# Side-chain changes in a minibinder against the molecular chaperone Tir

The target is the molecular chaperone Tir from Spirochaetales.

Target sequence: MKERVRRVNVILQELGVQTLDGEFLEDTYSAGFETEDGFQGGIYIDRESKFLELAFTFGFSTNLADFVQSKLEEMLHICYEYGCYSSIQTSEREVTFSVFSKIYYAGLNYYALKETFRDYREAVESLTEILELRTELEKGANGGTA

Starting binder sequence: MSFIERLRKFGGSPYYELVPDDDDDDDDDGGLKLVVIISLFVPKDASVEEVKERIREIYGISDSTELILTLRIR

Modelled complex:
């Protein structure tokens, strides 16, 4: 696993992506990353997995749960369009929507990781655009009767 | 530590919430504002204002949305 992590970090460096606070915990290596323009996300390498994962997480307070639900179909379509996986979890305090991209180690190289990063970022940026909460909040404020 | 908590450990994860807008003075009129909280790793000498400007551009956060940064020194 250490050699695999080193290989991934070399490719990330060639892409101008800096890794942050890498940590081995049980069977997983995880690190933050930062692109040259300042975008930050997470990268995960599991010992048993045949792939690495890029991850990005949106959190929402519970009072936004209905808004998130109203956008969920569109959010999932965006993830599909850019070849990303998604996960949603709901608790009493918050809703979490996570986006993942994966690359199998058998196909890992500079161009594969570069293209995967591009699609991952396009997905995140598109998700951020459909989460235009200001307009929906103005509509909800008109309906805010007790 | 749950899987979702591990995902949030690293930078870039935005958290969206609606909070009362204290500047409006209105309590009952739906005076809510959107706040986005983002955790980031930054150099010790980073300028908070420059980081905020950069993050608004990267994440498409309008100037009318309150942005709060939680900074961790790398």
């Amino acid at each position: 696993m250490k050699e695999r992590v080193r290989r991934v970090n070399v490719i990330l460096q060639e892409l101008g992506v800096q890794t942050l606070d890498g940590e081995f915990l049980e069977d997983t290596y995880s690190a933050g990353f930062e692109t040259e323009d300042g975008f930050q996300g997470g990268i995960y390498i599991d010992r048993e997995s045949k792939f690495l994962e890029l991850a990005f997480t949106f959190g929402f307070s519970t009072n936004l749960a209905d808004f998130v639900q109203s956008k969920l179909e569109e959010m999932l379509h965006i993830c599909y369009e850019y070849g990303c996986y998604s996960s949603i979890q709901t608790s009493e305090r918050e809703v979490t929507f996570s986006v993942f991209s994966k690359i199998y180690y058998a196909g890992l190289n500079y161009y594969a990781l570069k293209e995967t990063f591009r699609d991952y970022r396009e997905a995140v940026e598109s998700l951020t655009e459909i989460l235009e909460l200001r307009t929906e909040l103005e509509k909800g404020a008109n309906g805010g009767t007790a | 530590m749950s899987f979702i908590e591990r995902l949030r450990k690293f930078g870039g994860s935005p958290y969206y919430e609606l909070v009362p807008d204290d500047d409006d003075d209105d309590d009952d009129d739906g005076g809510l504002k959107l706040v986005v909280i983002i955790s980031l790793f930054v150099p010790k000498d980073a300028s908070v204002e420059e980081v905020k400007e950069r993050i608004r551009e990267i994440y498409g956060i309008s100037d009318s949305t309150e942005l709060i940064l939680t900074l961790r020194i790398r």

All structures are computed, and every verdict on binding comes from a prediction rather than a measurement.

## Ser39→Asn + Arg74→Ile

The modeled complex suggests that Ser39→Asn + Arg74→Ile leaves binding about level with the starting design, which remains the incumbent, or best design so far. On the binder's second strand, Asn39 loses serine's faint contact with target Gln40. At the C-terminus, Ile74 gives up a salt bridge to target Glu34 and only grazes target Leu20. New contacts elsewhere, with target Thr57 and Leu137, may offset these losses.

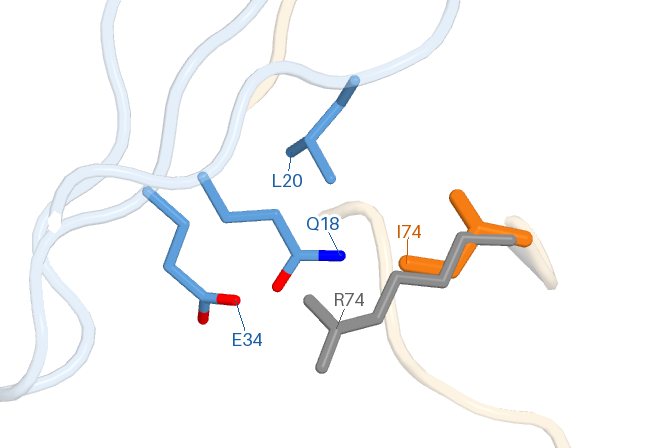
Arg74→Ile near target Gln18, Leu20 and Glu34, with the old side chain gray, the new one orange and target residues blue. Only one of the repeated predictions is pictured each time, with dashes for its possible hydrogen bonds; the text follows the consensus of the predictions, so the two can differ.

## Leu40→Val

Leu40→Val is predicted to be neutral for binding and is not kept. Both side chains rest against target Gln40 from the binder's second strand, so the shorter one apparently suffices. A new salt bridge from binder Arg72 to target Asp21 brings no clear benefit.

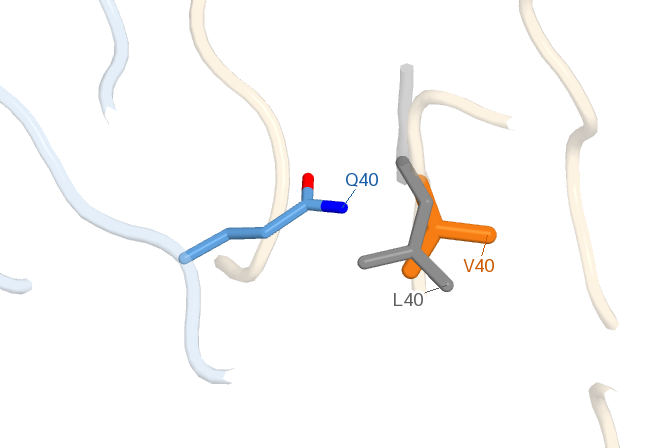
Leu40→Val beside target Gln40.

## Tyr15→Lys

The predicted outcome for Tyr15→Lys is a wash, and the incumbent stands. On the binder's first strand, Tyr15 lies across target Gly59, Phe60, Ser61 and Glu94. Lysine keeps the Gly59 contact and forms a salt bridge with Glu94, plausibly trading ring packing for a charge pair of similar worth.

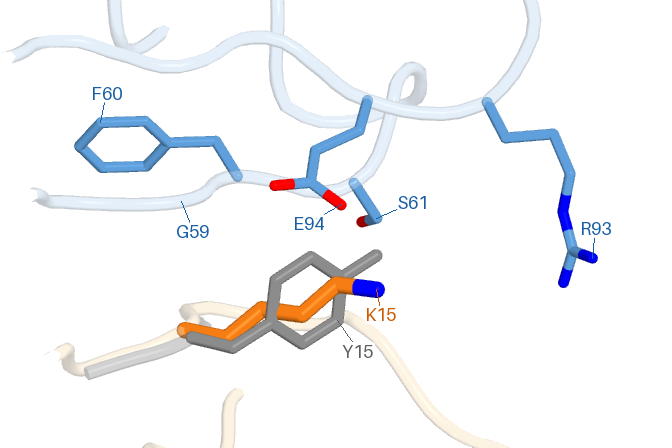
Tyr15→Lys with target Gly59, Phe60, Ser61, Arg93 and Glu94.

## Ile4→Leu + Pro14→Ile

In the predictions, Ile4→Leu + Pro14→Ile appears to boost binding, and this mutant becomes the incumbent. Leu4, in the binder's first helix, keeps target Gln89 but loses Thr96. On the first strand, Ile14 retains proline's contacts with target Phe56 and Phe58 and its backbone hydrogen bond to Gly59, while adding one to Thr57. Binder Gly12 also gains a backbone bond to that threonine.

Proline lacks an amide hydrogen, so replacing it probably extends the pairing between binder and target strands, although neither change is tested alone.

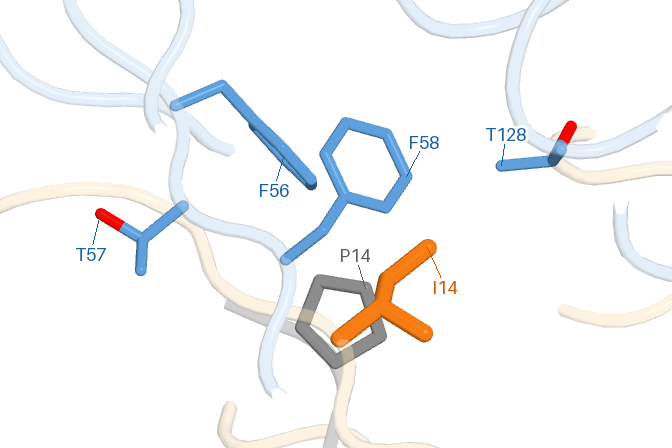
Pro14→Ile with target Phe56, Thr57, Phe58 and Thr128.

## Arg8→Asn + Leu34→Lys

The model suggests that Arg8→Asn + Leu34→Lys loosens binding relative to the incumbent, so it is dropped. Asn8, in the first helix, loses arginine's salt bridge to target Glu94, and binder Tyr15 also loses touch with that glutamate. On the second strand, Leu34 has no persistent contact in the incumbent, whereas Lys34 meets target Leu133 and hydrogen-bonds to the Leu131 backbone. The lost charge pair, or a new charge among leucines, could explain the decline.

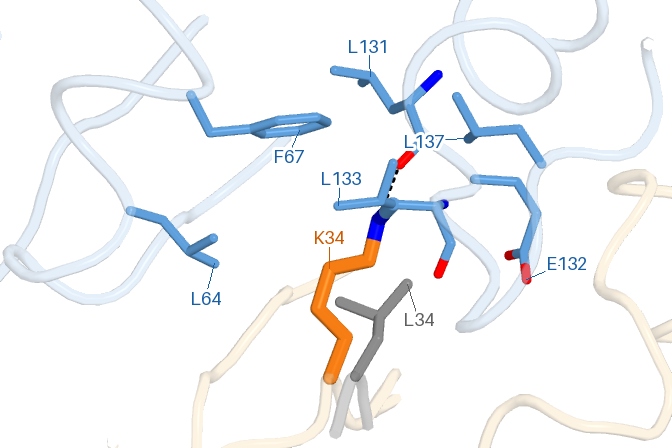
Leu34→Lys with target Leu64, Phe67, Leu131, Glu132, Leu133 and Leu137.

## Ser13→Thr + Ile58→Thr

Ser13→Thr + Ile58→Thr is likely detrimental to binding and is not carried forward. On the first strand, Ser13 sits against target Thr57, while Thr13 only brushes Phe56 and Thr57. In the second helix, Ile58 covers target Gly38 and Phe39. Thr58 keeps Phe39 and hydrogen-bonds to the target's Asp37 backbone, but loses Gly38. A smaller, polar side chain may cover this patch less well.

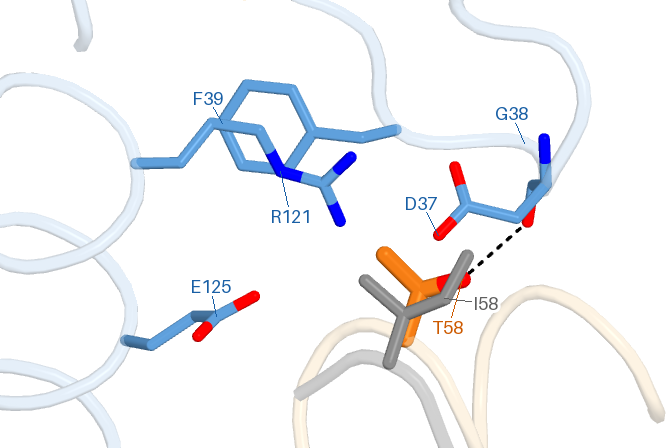
Ile58→Thr with target Asp37, Gly38, Phe39, Arg121 and Glu125.

## Leu7→Glu + Ser64→Asp

For Leu7→Glu + Ser64→Asp, the computed binding outcome is a gain, making it the new incumbent. In the first helix, Glu7 keeps leucine's contacts with target Tyr44 and Ala55 and exchanges Phe100 for Thr57. Its side chain now hydrogen-bonds to Tyr44, where leucine used its backbone. In a binder loop, Asp64 turns serine's marginal contact with target Arg134 into a salt bridge. Each acid finds a suitable partner, and either or both may account for the gain.

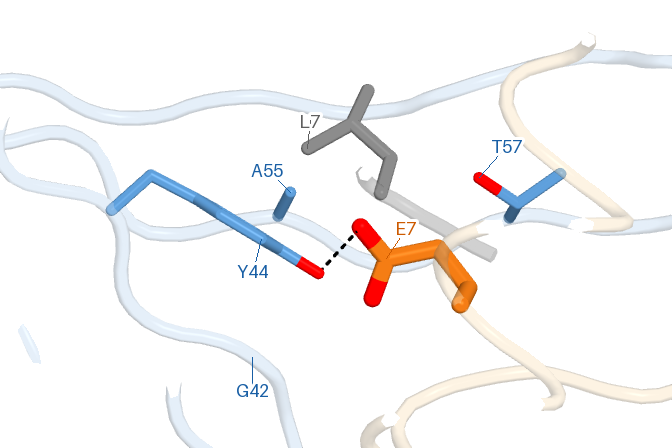
Leu7→Glu with target Gly42, Tyr44, Ala55 and Thr57, the old binder laid onto the new pose.

## Glu17→Pro

By prediction, Glu17→Pro appears to compromise binding severely, and it is discarded. Glu17 contacts target Ser61 from the first strand, but the mutant cannot be placed reliably on the target. Proline restricts the backbone and removes a hydrogen-bond donor, so it probably distorts the strand beside binder Tyr16, which pairs with the target.

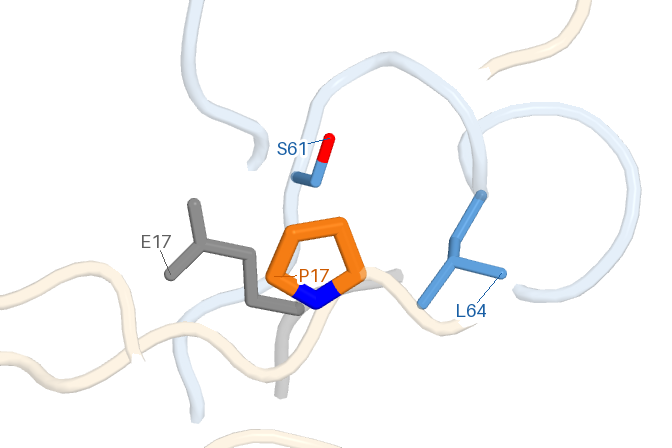
Glu17→Pro near target Ser61 and Leu64.

## Phe10→Leu + Tyr16→Phe

The modeled complex indicates that Phe10→Leu + Tyr16→Phe greatly loosens binding, so the incumbent stays. In the first helix, Phe10 touches target Glu23, Ser30 and Ala31; leucine keeps only Ala31 and adds Tyr44. Phe16 preserves tyrosine's backbone bonds to target Gly59 and Ser61 and its contacts with Phe60, Leu131 and Leu133, but loses Phe58. Both changes are chemically mild, suggesting that at least one site needs a close fit.

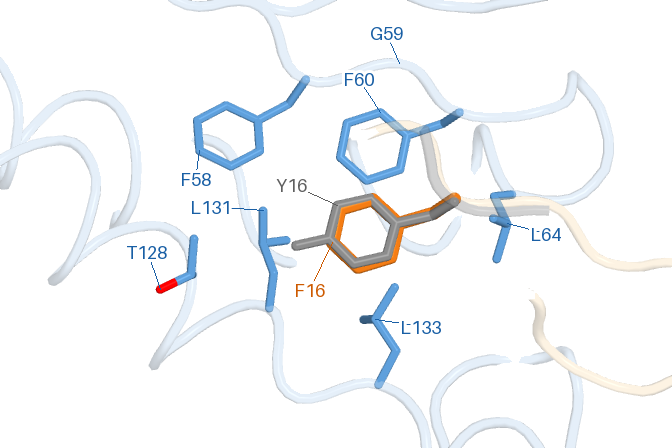
Tyr16→Phe with target Phe58, Gly59, Phe60, Leu64, Thr128, Leu131 and Leu133.

## Leu4→Gln + Ser13→Pro

Leu4→Gln + Ser13→Pro is expected to be detrimental to binding and is set aside. In this incumbent, Leu4 lies against target Thr57, Gly59 and Thr96, while Gln4 makes no lasting contact. Pro13 meets target Thr57 more fully than serine does. Binder Arg8 gains a salt bridge to target Glu53, but binder Glu7 loses its hydrogen bond to Tyr44. The first helix seems to resettle less favorably, though proline may also strain the strand.

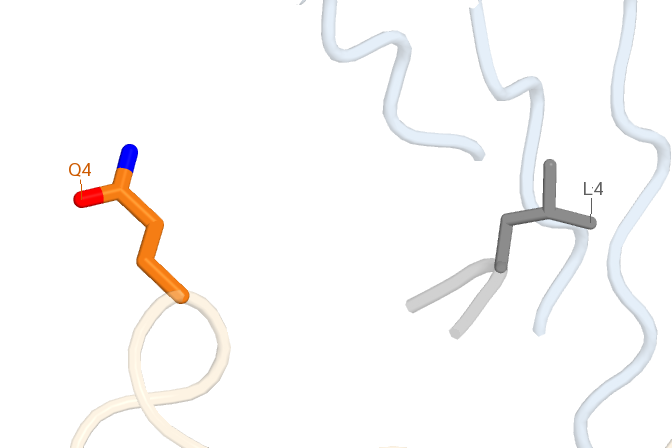
Leu4→Gln, with the old binder laid onto the new pose and no target residue close enough to draw.

## Arg6→Tyr + Tyr16→Ser

The predicted result of Arg6→Tyr + Tyr16→Ser is a large loss, and neither change is kept. Tyr6, in the first helix, retains arginine's contact with target Tyr44 and adds Ser30, while binder Glu7 loses its hydrogen bond to Tyr44. Ser16 maintains the backbone pairing and touches target Phe60, but cannot reach Phe58, Leu131 or Leu133. Uncovering this hydrophobic patch is a plausible cause.

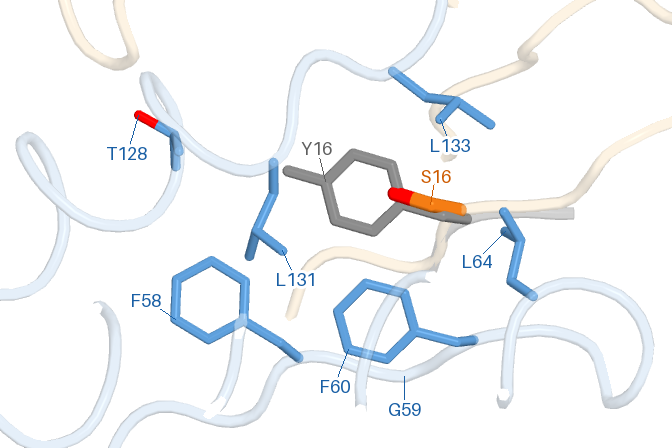
Tyr16→Ser with target Phe58, Gly59, Phe60, Leu64, Thr128, Leu131 and Leu133.

## Tyr16→Ile + Phe41→Asp

In the model, Tyr16→Ile + Phe41→Asp appears to compromise binding heavily, and it is rejected. The binder shifts on the target. Ile16 touches target Phe60 and Leu64, but loses Phe58, Leu131, Leu133 and the backbone bond to Gly59. On the second strand, Phe41 contacts target Leu20 and Asp21 and hydrogen-bonds through its backbone to Gln40. Asp41 keeps none of this, perhaps because an acid suits neither a leucine nor another acid.

Every replacement of Tyr16 loses target Phe58 and accompanies a large predicted loss, but always alongside another change.

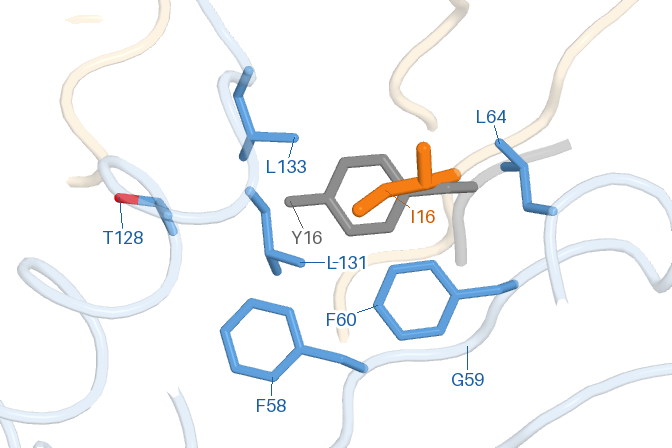
Tyr16→Ile with target Phe58, Gly59, Phe60, Leu64, Thr128, Leu131 and Leu133.

## Glu17→Arg

The modeled complex suggests that Glu17→Arg does not appreciably change binding, so Glu17 is retained. Arginine only skims target Ser61 and Leu64, whereas glutamate rests on Ser61. Tolerance of a charge reversal supports the inference that proline's cost here arises in the backbone.

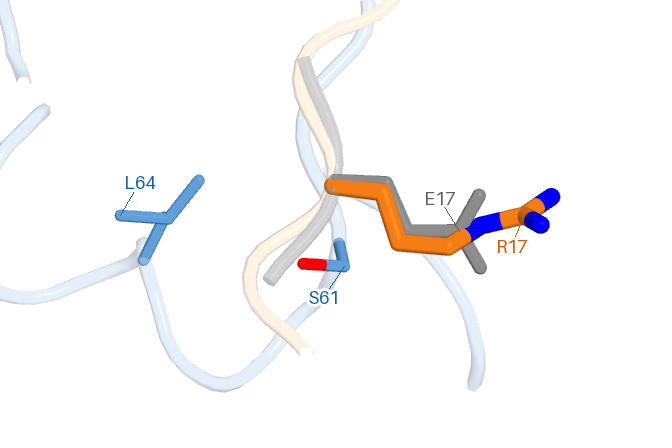
Glu17→Arg near target Ser61 and Leu64.

## Tyr59→His

Tyr59→His is likely beneficial for binding, and it becomes the incumbent. From the binder's second helix, both rings contact target Phe39, Phe56 and Thr128. The change alone is responsible for the predicted gain, but the contacts do not explain it. The smaller ring may simply fit more comfortably.

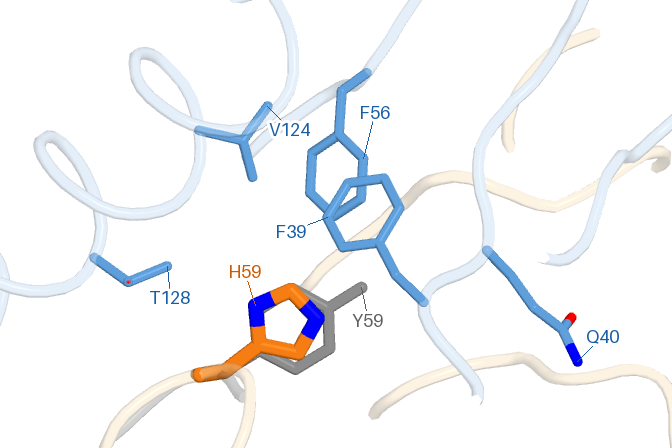
Tyr59→His with target Phe39, Gln40, Phe56, Val124 and Thr128.

## Phe3→Arg + Phe41→Trp

Against the incumbent, the computed outcome for Phe3→Arg + Phe41→Trp is a large loss, and it is dropped. No dependable binding arrangement emerges, so the new contacts are unknown. Phe3, in the first helix, has no consistent target partner at this stage, whereas Phe41 engages target Leu20, Asp21 and Gln40. Tryptophan may be too bulky there, or arginine may unsettle the helix.

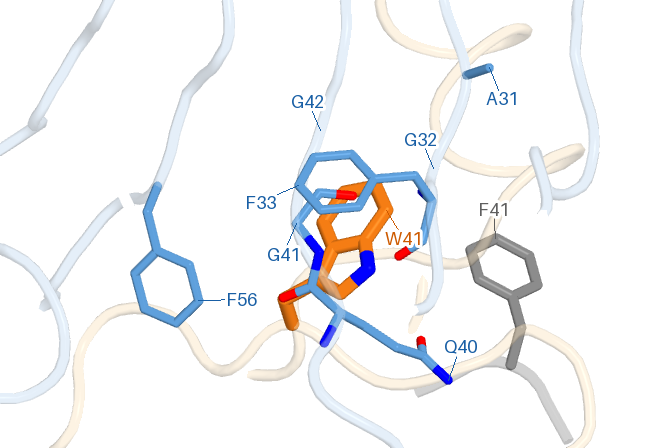
Phe41→Trp laid onto the earlier design's pose, with target Ala31, Gly32, Phe33, Gln40, Gly41, Gly42 and Phe56.

## Gly12→His + Ile58→Tyr

Gly12→His + Ile58→Tyr appears, by prediction, to compromise binding sharply and is not adopted. Its position on the target is again uncertain. In the incumbent, Gly12 lies in the loop before the first strand and forms a backbone bond with target Thr57, while Ile58 covers target Gly38 and Phe39. Both changes add a ring, and either could crowd the interface.

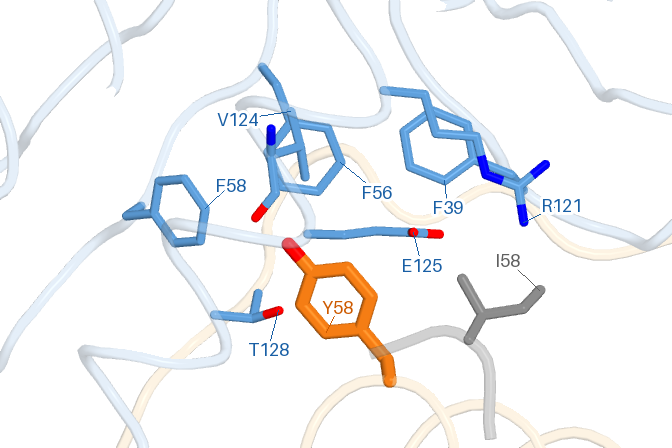
Ile58→Tyr laid onto the earlier design's pose, with target Phe39, Phe56, Phe58, Arg121, Val124, Glu125 and Thr128.

## Phe3→Arg + Gly12→Ala

The model suggests that Phe3→Arg + Gly12→Ala loosens binding greatly, leaving the incumbent in place. Arg3 gains a salt bridge to target Glu53 and a contact with Phe100. Ala12 touches target Gly41 but loses glycine's backbone bond to Thr57, and binder Leu4 and Glu7 also lose Thr57. Even a methyl group may be too much at position 12, consistent with the histidine mutant. However, Arg3 also appears only in large predicted losses, so the cause is unresolved.

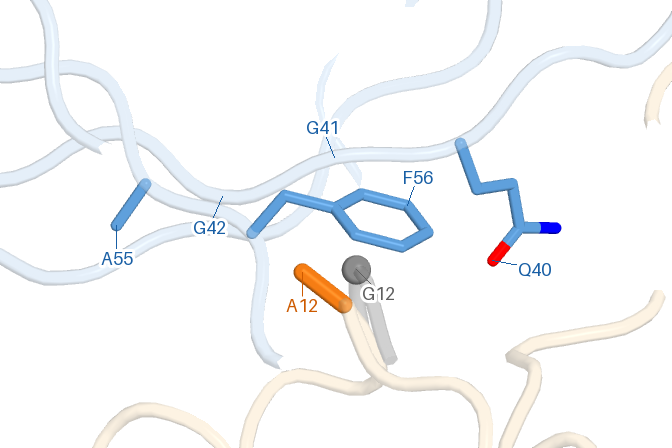
Gly12→Ala with target Gln40, Gly41, Gly42, Ala55 and Phe56.

## The final design

The best design carries Ile4→Leu + Leu7→Glu + Pro14→Ile + Tyr59→His + Ser64→Asp. It is predicted to bind far better than the starting design, with a confidently modeled interface.

Final binder sequence: MSFLERERKFGGSIYYELVPDDDDDDDDDGGLKLVVIISLFVPKDASVEEVKERIREIHGISDDTELILTLRIR

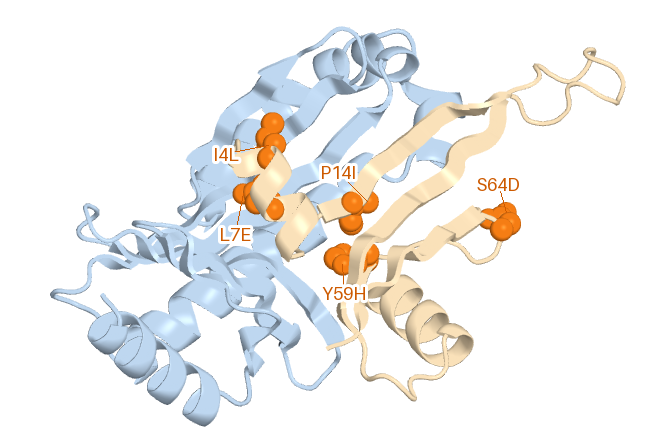
The final complex, with the target pale blue, the binder pale orange and side chains that differ from the start as orange spheres.

## What the target wants from a binder

The predictions favor a binder strand paired with target Thr57, Gly59 and Ser61. Binder Gly12, Ile14 and Tyr16 supply the backbone bonds, with Ile14 against target Phe56 and Phe58, and Tyr16 spanning Phe58, Phe60, Leu131 and Leu133.

Around this strand, they favor binder Leu4 on target Thr57 and Thr96, Phe10 on Ser30 and Ala31, Phe41 on Leu20, and Ile58 on Gly38 and Phe39. Histidine is preferred to tyrosine at binder position 59, and acids at 7 and 64 suit target Tyr44 and Arg134. Binder positions 15, 17, 39, 40 and 74 show some latitude.

The predictions disfavor proline within the pairing strand, most clearly at 17. They also argue against a side chain at 12, replacing Phe10, Tyr16, Phe41 or Ile58, and polar residues at 3 or 4, although these cautions rest on paired changes. Added salt bridges do not by themselves ensure a predicted gain, and the favored designs keep the backbone pairing and hydrophobic cover intact.